Mutating a nanobody against a Roseibium DUF3168 protein

The starting design was a 113-residue nanobody modelled against a mostly helical surface of a DUF3168 domain-containing protein from Roseibium. Structures and mutational effects were all computed, and none was measured experimentally. Residues are numbered sequentially along each chain, without an antibody numbering scheme.

Target sequence: MSGPSAELALRKALLARLNGSGVLSAQMGPEGICDVPARGQAFPFLSLEALGSKPLLSDPSEGLVHDLRLQVLSRAPSRDEVLTLMEEASGQILDGALTLDGHHLVGLQLSGRSTALMRDGRTFRGVIELRAVTEPLV

Starting nanobody: QVQLQESGGGLVQAGGSLRLSCAASGNTSSLFLMGWYRQAPGKEREFVAAIATSGLTIYADSVKGRFTISRDNAKNTVYLQMNSLKPEDTAVYYCASMASRYWGQGTQVTVSS

A model of the two together, with the target as the first chain:
């Protein structure tokens, strides 16, 4: 077994796939797809809000289940922008297999999507939830 | 299955205008986001513009203010009005369904000085 952790490989592959979208890049700019938004990050943007992993079985490193949450934030006057960008992001992620350094991606699926107007009354938040299963290459 | 057919390409002088059309047919119920990419000889295909069924538009920086994308949802047709054309706009323009990867065959746009 060699290479980075499954979490690191998965994070890297997801962000690279999203940065390959002309639509997302045009609307969000070069720093708009990120782990942690910069201070003063321009809207709209997409970030990897959460990544959690558990063993597929109770203890051994035979494979992992990952739950990921991506968020899209938008200050457009309606939720149309956040919905459009969520659909583009989902399509990019699910269009063909991701290649993970040192790991085999057994499966990747959309487990949920939602939108909400945030407490400030101005920001729409879209959430994309994903479930992935990985195993080591050997 | 969706078929996309571009039209409206041609030769135009620098500073001129062209209007491209893309008609979609087949199972069009999933075509919420449509638009255009272009590819110049020896270069990678690059994003130009997209429009959602809601009317939301997205433009590459290189064409903002010069190109206008629009759509007629009843006809399943997307239009690209290209004004103030430059030799750098010379490319094959492809109509695309952005998230679902349907592509047209392309229409040539050539801008001469």
């Amino acid at each position: 077994m060699s290479g980075p952790s499954a979490e690191l490989a998965l994070r890297k592959a997801l962000l690279a796939r999203l940065n390959g979208s002309g639509v997302l890049s045009a609307q969000m700019g070069p720093e708009g797809i990120c782990d942690v938004p910069a201070r003063g990050q321009a809207f709209p943007f997409l970030s990897l809000e959460a990544l959690g992993s558990k063993p597929l079985l109770s203890d051994p490193s035979e494979g992992l289940v990952h739950d990921l949450r991506l968020q899209v934030l938008s200050r457009a006057p309606s939720r149309d922008e956040v919905l459009t960008l969520m659909e583009e992001a989902s399509g990019q992620i699910l269009d063909g297999a991701l290649t993970l350094d040192g790991h085999h991606l057994v499966g990747l699926q959309l487990s949920g999507r939602s939108t909400a107007l945030m407490r400030d009354g101005r920001t729409f938040r879209g959430v994309i939830e994903l479930r992935a299963v990985t195993e080591p290459l050997v | 299955q969706v078929q996309l057919q571009e039209s409206g390409g041609g030769l135009v002088q620098a500073g001129g205008s062209l209007r491209l059309s893309c008609a979609a047919s087949g199972n069009t119920s999933s075509l919420f986001l449509m638009g255009w990419y272009r590819q110049a000889p020896g270069k990678e295909r690059e994003f130009v513009a997209a429009i959602a069924t809601s009317g939301l538009t997205i433009y590459a920086d290189s064409v903002k203010g010069r190109f206008t994308i629009s759509r007629d949802n009843a006809k399943n047709t997307v239009y690209l009005q290209m004004n103030s054309l430059k030799p750098e706009d010379t490319a094959v323009y492809y109509c695309a369904s952005m998230a679902s990867r349907y592509w047209g065959q392309g229409t040539q746009v050539t801008v001469s000085s």

From CDR1, the binder's Phe32 lay against target Thr84 and Glu87, and Leu33 against Val23 and Thr84. Framework Phe47 covered target Gly22, Val23 and Ala26. In CDR2, Ser54 met target Asp80, Leu56 met Glu81 and Thr84, and Ile58 met Gln27. In CDR3, Met98 rested on target Val23, and Arg101 formed a salt bridge with Asp95 in a target loop.

Trial 1, I58L in CDR2, scored far below the starting design. Ile58 had rested against target Gln27, but the leucine variant could not be placed reliably on the target. The two residues are isomers that branch at different carbons, which suggests that shape mattered here beyond hydrophobicity alone.

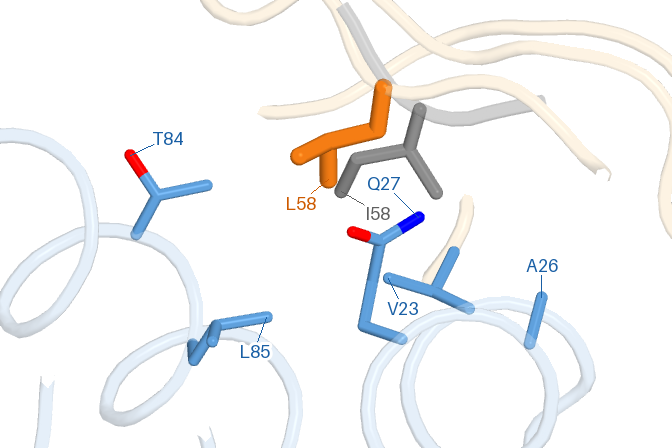
I58L near target Val23, Ala26 and Gln27, with the old side chain gray, the new one orange and target residues blue. Here and below, any dashes link polar atoms that lie close in one sampled model; the text goes by what most predictions agree on, which may be fewer bonds.

In trial 2, T57Q was predicted to be advantageous and became the running best. Thr57 in CDR2 had only grazed target Gln27, and the longer glutamine made no lasting contact, so the contacts did not explain the gain.

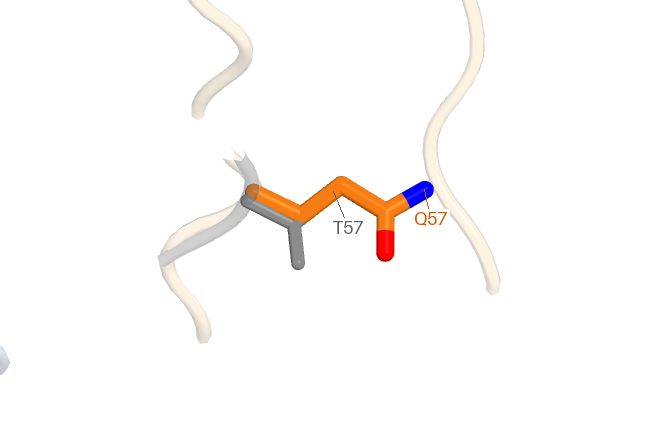
T57Q, with no target residue close enough to be drawn.

Trial 3 combined L56R/A99V and was expected to reduce affinity greatly. Leu56 had lain against target Glu81 and Thr84, while Ala99 in CDR3 had brushed Glu87, Glu88 and Gly91. The variant had no dependable binding mode. Arginine might seem suited to an acidic surface, but it replaced a compact nonpolar contact, and valine added bulk close to the helix. Either could have been responsible.

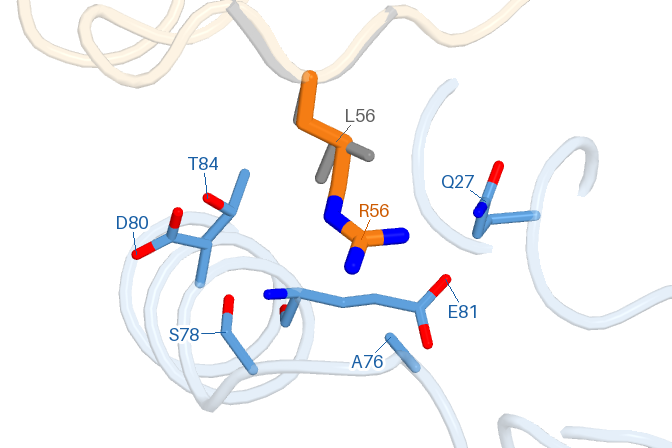
L56R overlaid on the earlier pose, near target Asp80, Glu81 and Thr84.

F32V/S54G, in trial 4, scored far below the running best. Phe32 had contacted target Glu87 and Ser54 had contacted Asp80. With both side chains reduced, the model found no convincing placement. Lost contact surface was a plausible cause, though the two effects could not be separated.

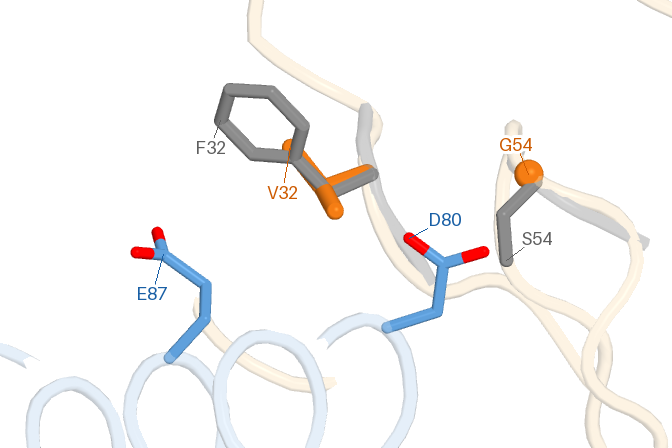
F32V/S54G overlaid on the earlier pose, with target Asp80 and Glu87.

Trial 5 tested I58R, which was predicted to be severely damaging. A long, charged side chain replaced the isoleucine beside target Gln27, and the binder's position became uncertain. Together with the leucine result, this suggested a site fitted to isoleucine's compact, branched shape.

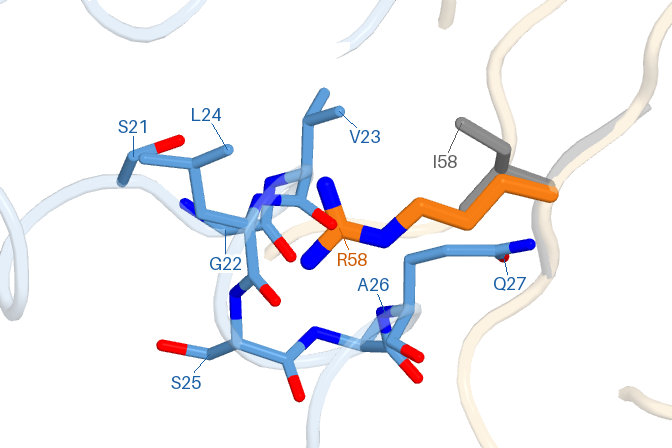
I58R overlaid on the earlier pose, beside target residues Ser21 to Gln27.

In trial 6, F32W/R101V was expected to reduce affinity sharply. It enlarged the ring beside target Glu87 and removed the charge that paired with Asp95, leaving no trustworthy model of the complex. Crowding, the missing salt bridge or both may have contributed.

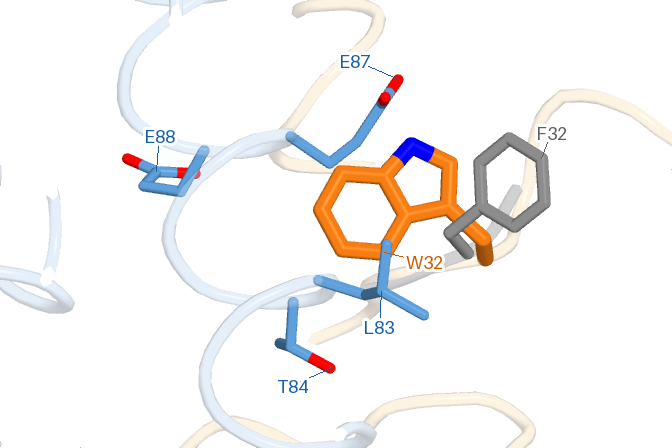
F32W overlaid on the earlier pose, near target Thr84, Glu87 and Glu88.

Trial 7 paired S54N/L56R and scored far below the running best. Larger polar side chains replaced the serine at target Asp80 and the leucine at Glu81 and Thr84, and no clear binding mode emerged. Arg56 had now appeared in two poor variants, which cast suspicion on it without isolating its effect.

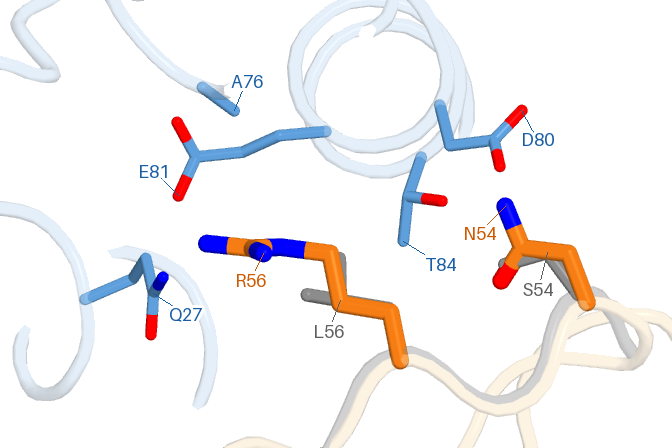
S54N/L56R overlaid on the earlier pose, near target Asp80, Glu81 and Thr84.

Heavy damage was predicted for L56Y/I58S in trial 8. A bulky ring replaced the leucine against target Glu81 and Thr84, and a small hydroxyl side chain replaced the isoleucine against Gln27. The complex could not be modelled with confidence, perhaps because both aliphatic contacts of CDR2 were altered at once.

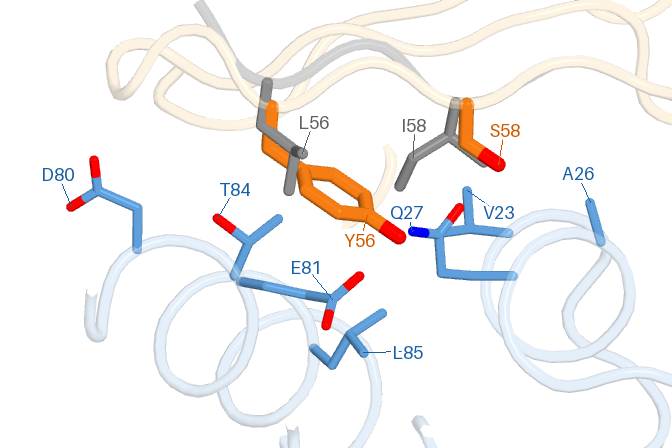
L56Y/I58S overlaid on the earlier pose, near target Gln27, Glu81 and Thr84.

Trial 9, S54R alone, was expected to reduce affinity substantially. Serine had sat against target Asp80, where arginine might in principle form a salt bridge, yet the variant had no reliable placement. The site may have lacked room for it, and the neighbouring target Arg79 may have repelled it.

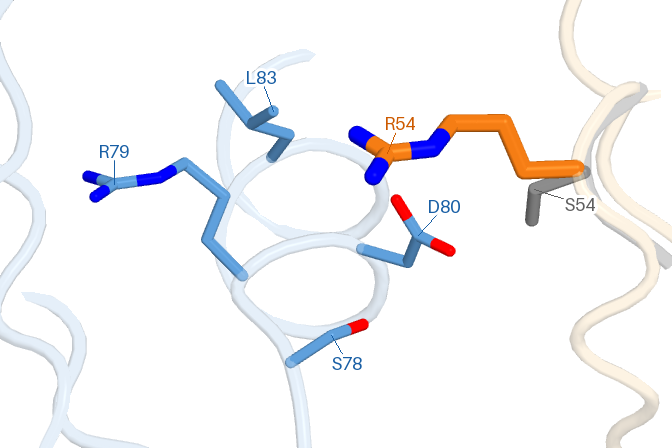
S54R overlaid on the earlier pose, near target Arg79, Asp80 and Leu83.

In trial 10, Q57T/M98G was predicted to be tolerated, scoring about level with the running best, which was kept. The restored Thr57, like the glutamine, made no persistent contact. Gly98 gave up methionine's contact with target Val23 and only skimmed Glu88. The methionine therefore appeared dispensable, although the two mutations may have offset each other.

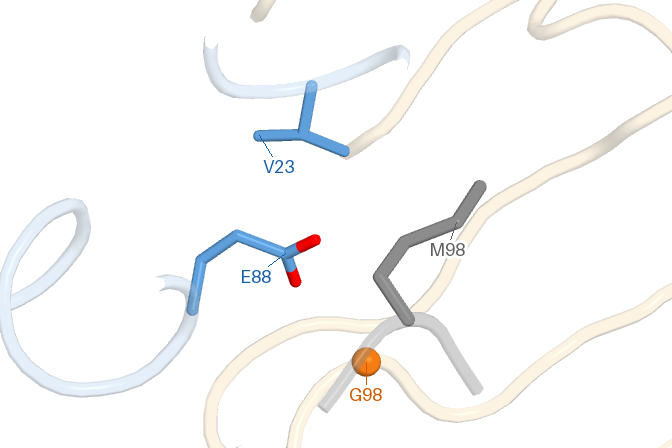
M98G with target Val23 and Glu88.

I58F, in trial 11, scored below the running best. Where isoleucine had met target Gln27, the ring also reached Val23, Thr84 and Leu85. This was milder than the leucine and arginine results, but the wider contact was still no improvement, possibly because the ring fitted less comfortably between the target's helices.

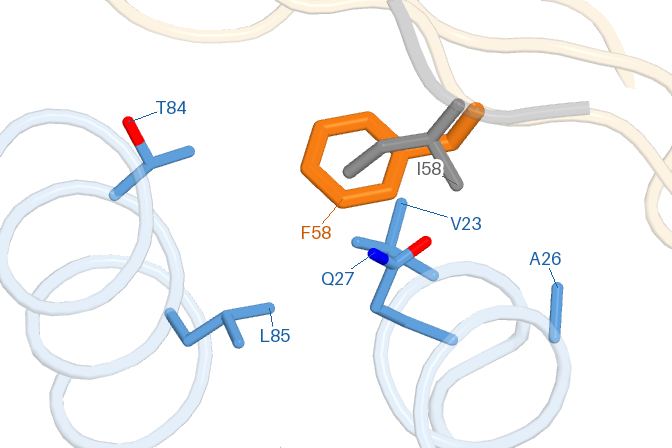
I58F among target Val23, Ala26, Gln27, Thr84 and Leu85.

Trial 12 introduced Y59M/M98I, which was expected to enhance affinity and joined Gln57 in the running best. Met59 in CDR2 brushed target Ala26 as tyrosine had, and Ile98 kept the nonpolar contact with Val23. The new contacts appeared at the binder's Arg101, which gained a salt bridge to target Glu88, a hydrogen bond to that residue's backbone and contact with Gly91. The more rigid isoleucine may have helped to seat CDR3, but neither mutation could be credited alone.

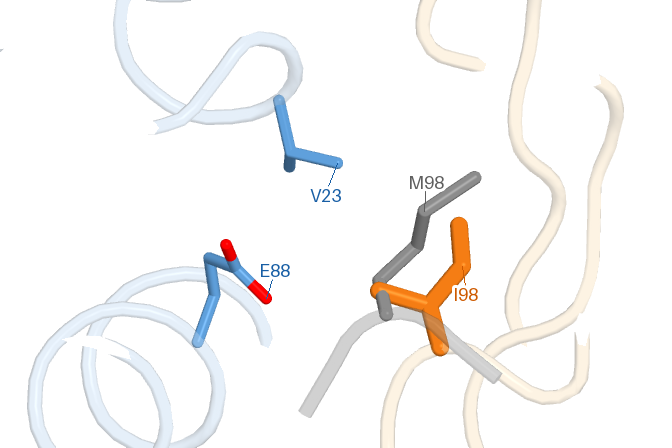
M98I with target Val23 and Glu88.

In trial 13, T53V was predicted to be highly damaging. Neither side chain at this CDR2 position held a contact with the target, yet the binder shifted. Leu33 lost target Thr84, and Arg101 lost its hydrogen bonds to the backbone of Glu88 and Gly91. Valine has a methyl where threonine has a hydroxyl, so that hydroxyl may have supported the loop's conformation.

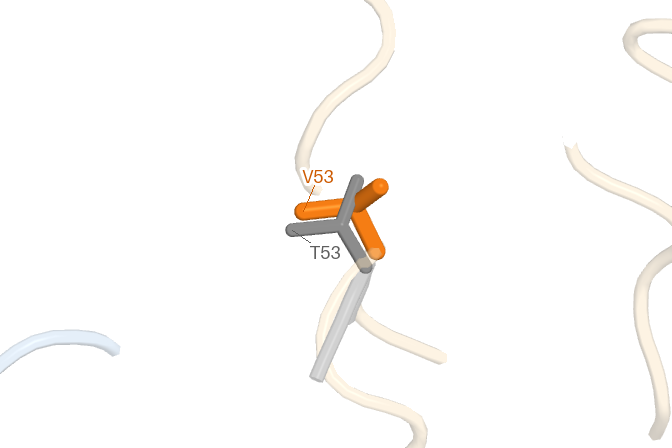
T53V, with no target residue near enough to be shown.

R101M, in trial 14, scored far below the running best. Arg101 had formed salt bridges with target Glu88 and Asp95, hydrogen bonded to Gln92 and the backbone of Glu88 and Gly91, and lain along Gly91, Gln92 and Asp95. Methionine is also long, but has neither the charge nor the hydrogen bond donors. The variant could not be positioned reliably, suggesting that the guanidinium group anchored this end of the interface.

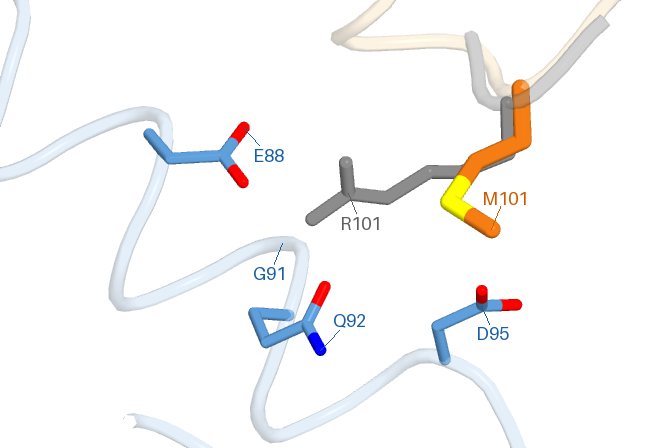
R101M overlaid on the earlier pose, with target Glu88, Gly91, Gln92 and Asp95.

Trial 15, L56H/M59Y, was expected to reduce affinity markedly. It put a polar ring in place of the leucine against target Glu81 and Thr84, and restored tyrosine at the position grazing Ala26. No credible binding mode remained. Tyr59 had been compatible with earlier well-placed designs, so histidine was the likelier cause.

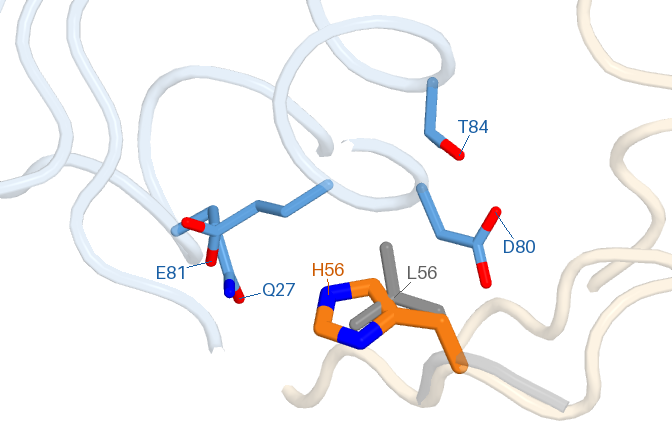
L56H overlaid on the earlier pose, near target Asp80, Glu81 and Thr84.

In trial 16, S29F scored above the running best and was carried forward. Ser29 in CDR1 had made no sustained contact, whereas phenylalanine reached target Glu87. Glutamate has nonpolar carbons beneath its charged tip, and covering these probably extended the edge of the interface.

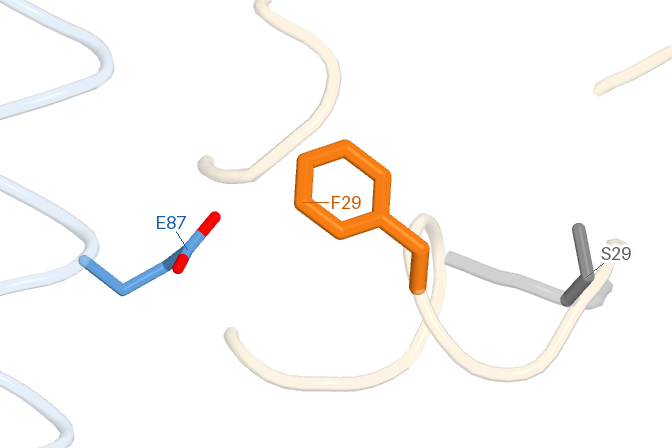
S29F beside target Glu87, with the old binder overlaid on the new pose.

Trial 17, L56A, was predicted to be strongly damaging. Alanine kept the position nonpolar but removed most of the side chain that had met target Glu81 and Thr84, and the binder's placement became unreliable. As the only isolated mutation here, it gave the clearest evidence that leucine's bulk mattered.

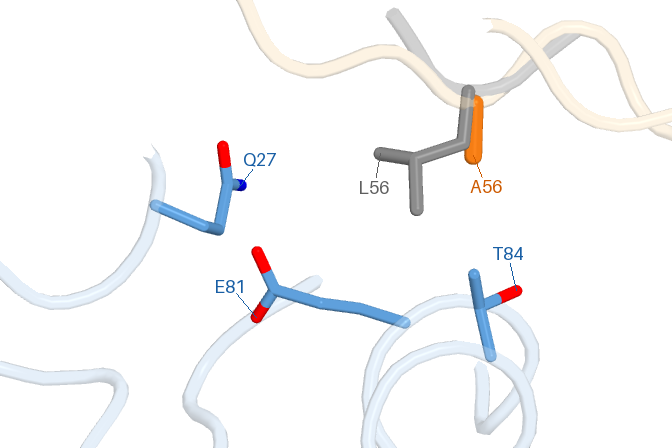
L56A overlaid on the earlier pose, with target Gln27, Glu81 and Thr84.

The best design overall came from trial 16 and carried S29F/T57Q/Y59M/M98I. It scored far above the start, with a confidently predicted interface.

Final nanobody: QVQLQESGGGLVQAGGSLRLSCAASGNTFSLFLMGWYRQAPGKEREFVAAIATSGLQIMADSVKGRFTISRDNAKNTVYLQMNSLKPEDTAVYYCASIASRYWGQGTQVTVSS

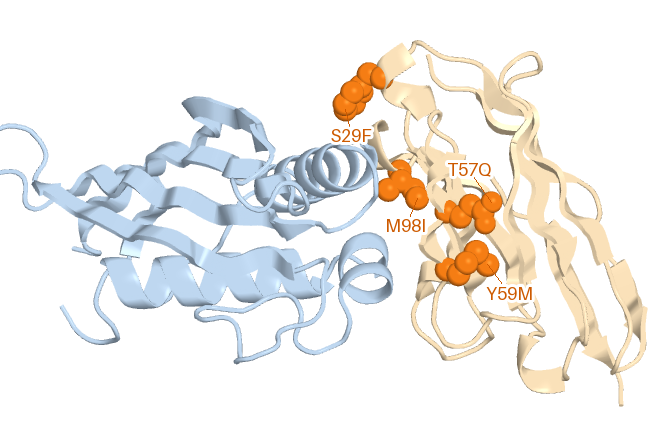
The final complex, with the target pale blue, the binder pale orange and side chains that differ from the start as orange spheres.

The predictions favored a binder that covered the target's helices with well-fitted nonpolar side chains. Leu33, Phe47 and Ile98 surrounded target Val23, although positions 33 and 47 were never varied and glycine was tolerated at 98 in one pair. Position 58 preferred isoleucine against target Ala26 and Gln27, and position 56 preferred leucine against Glu81 and Thr84. Phenylalanine at 29 joined Phe32 over target Glu87, with position 32 tested only in pairs. A small serine suited position 54 beside target Asp80. The charge that clearly mattered was Arg101, which in the final model formed a salt bridge with target Glu88, hydrogen bonded to the backbone of Glu88 and Gly91, and lay against Gln92 and Asp95.

Away from direct contact, the predictions favored threonine at 53 and glutamine at 57. They argued against removing the charge at 101, shrinking Leu56, reshaping Ile58, or adding arginine to CDR2 simply because the target's surface is acidic.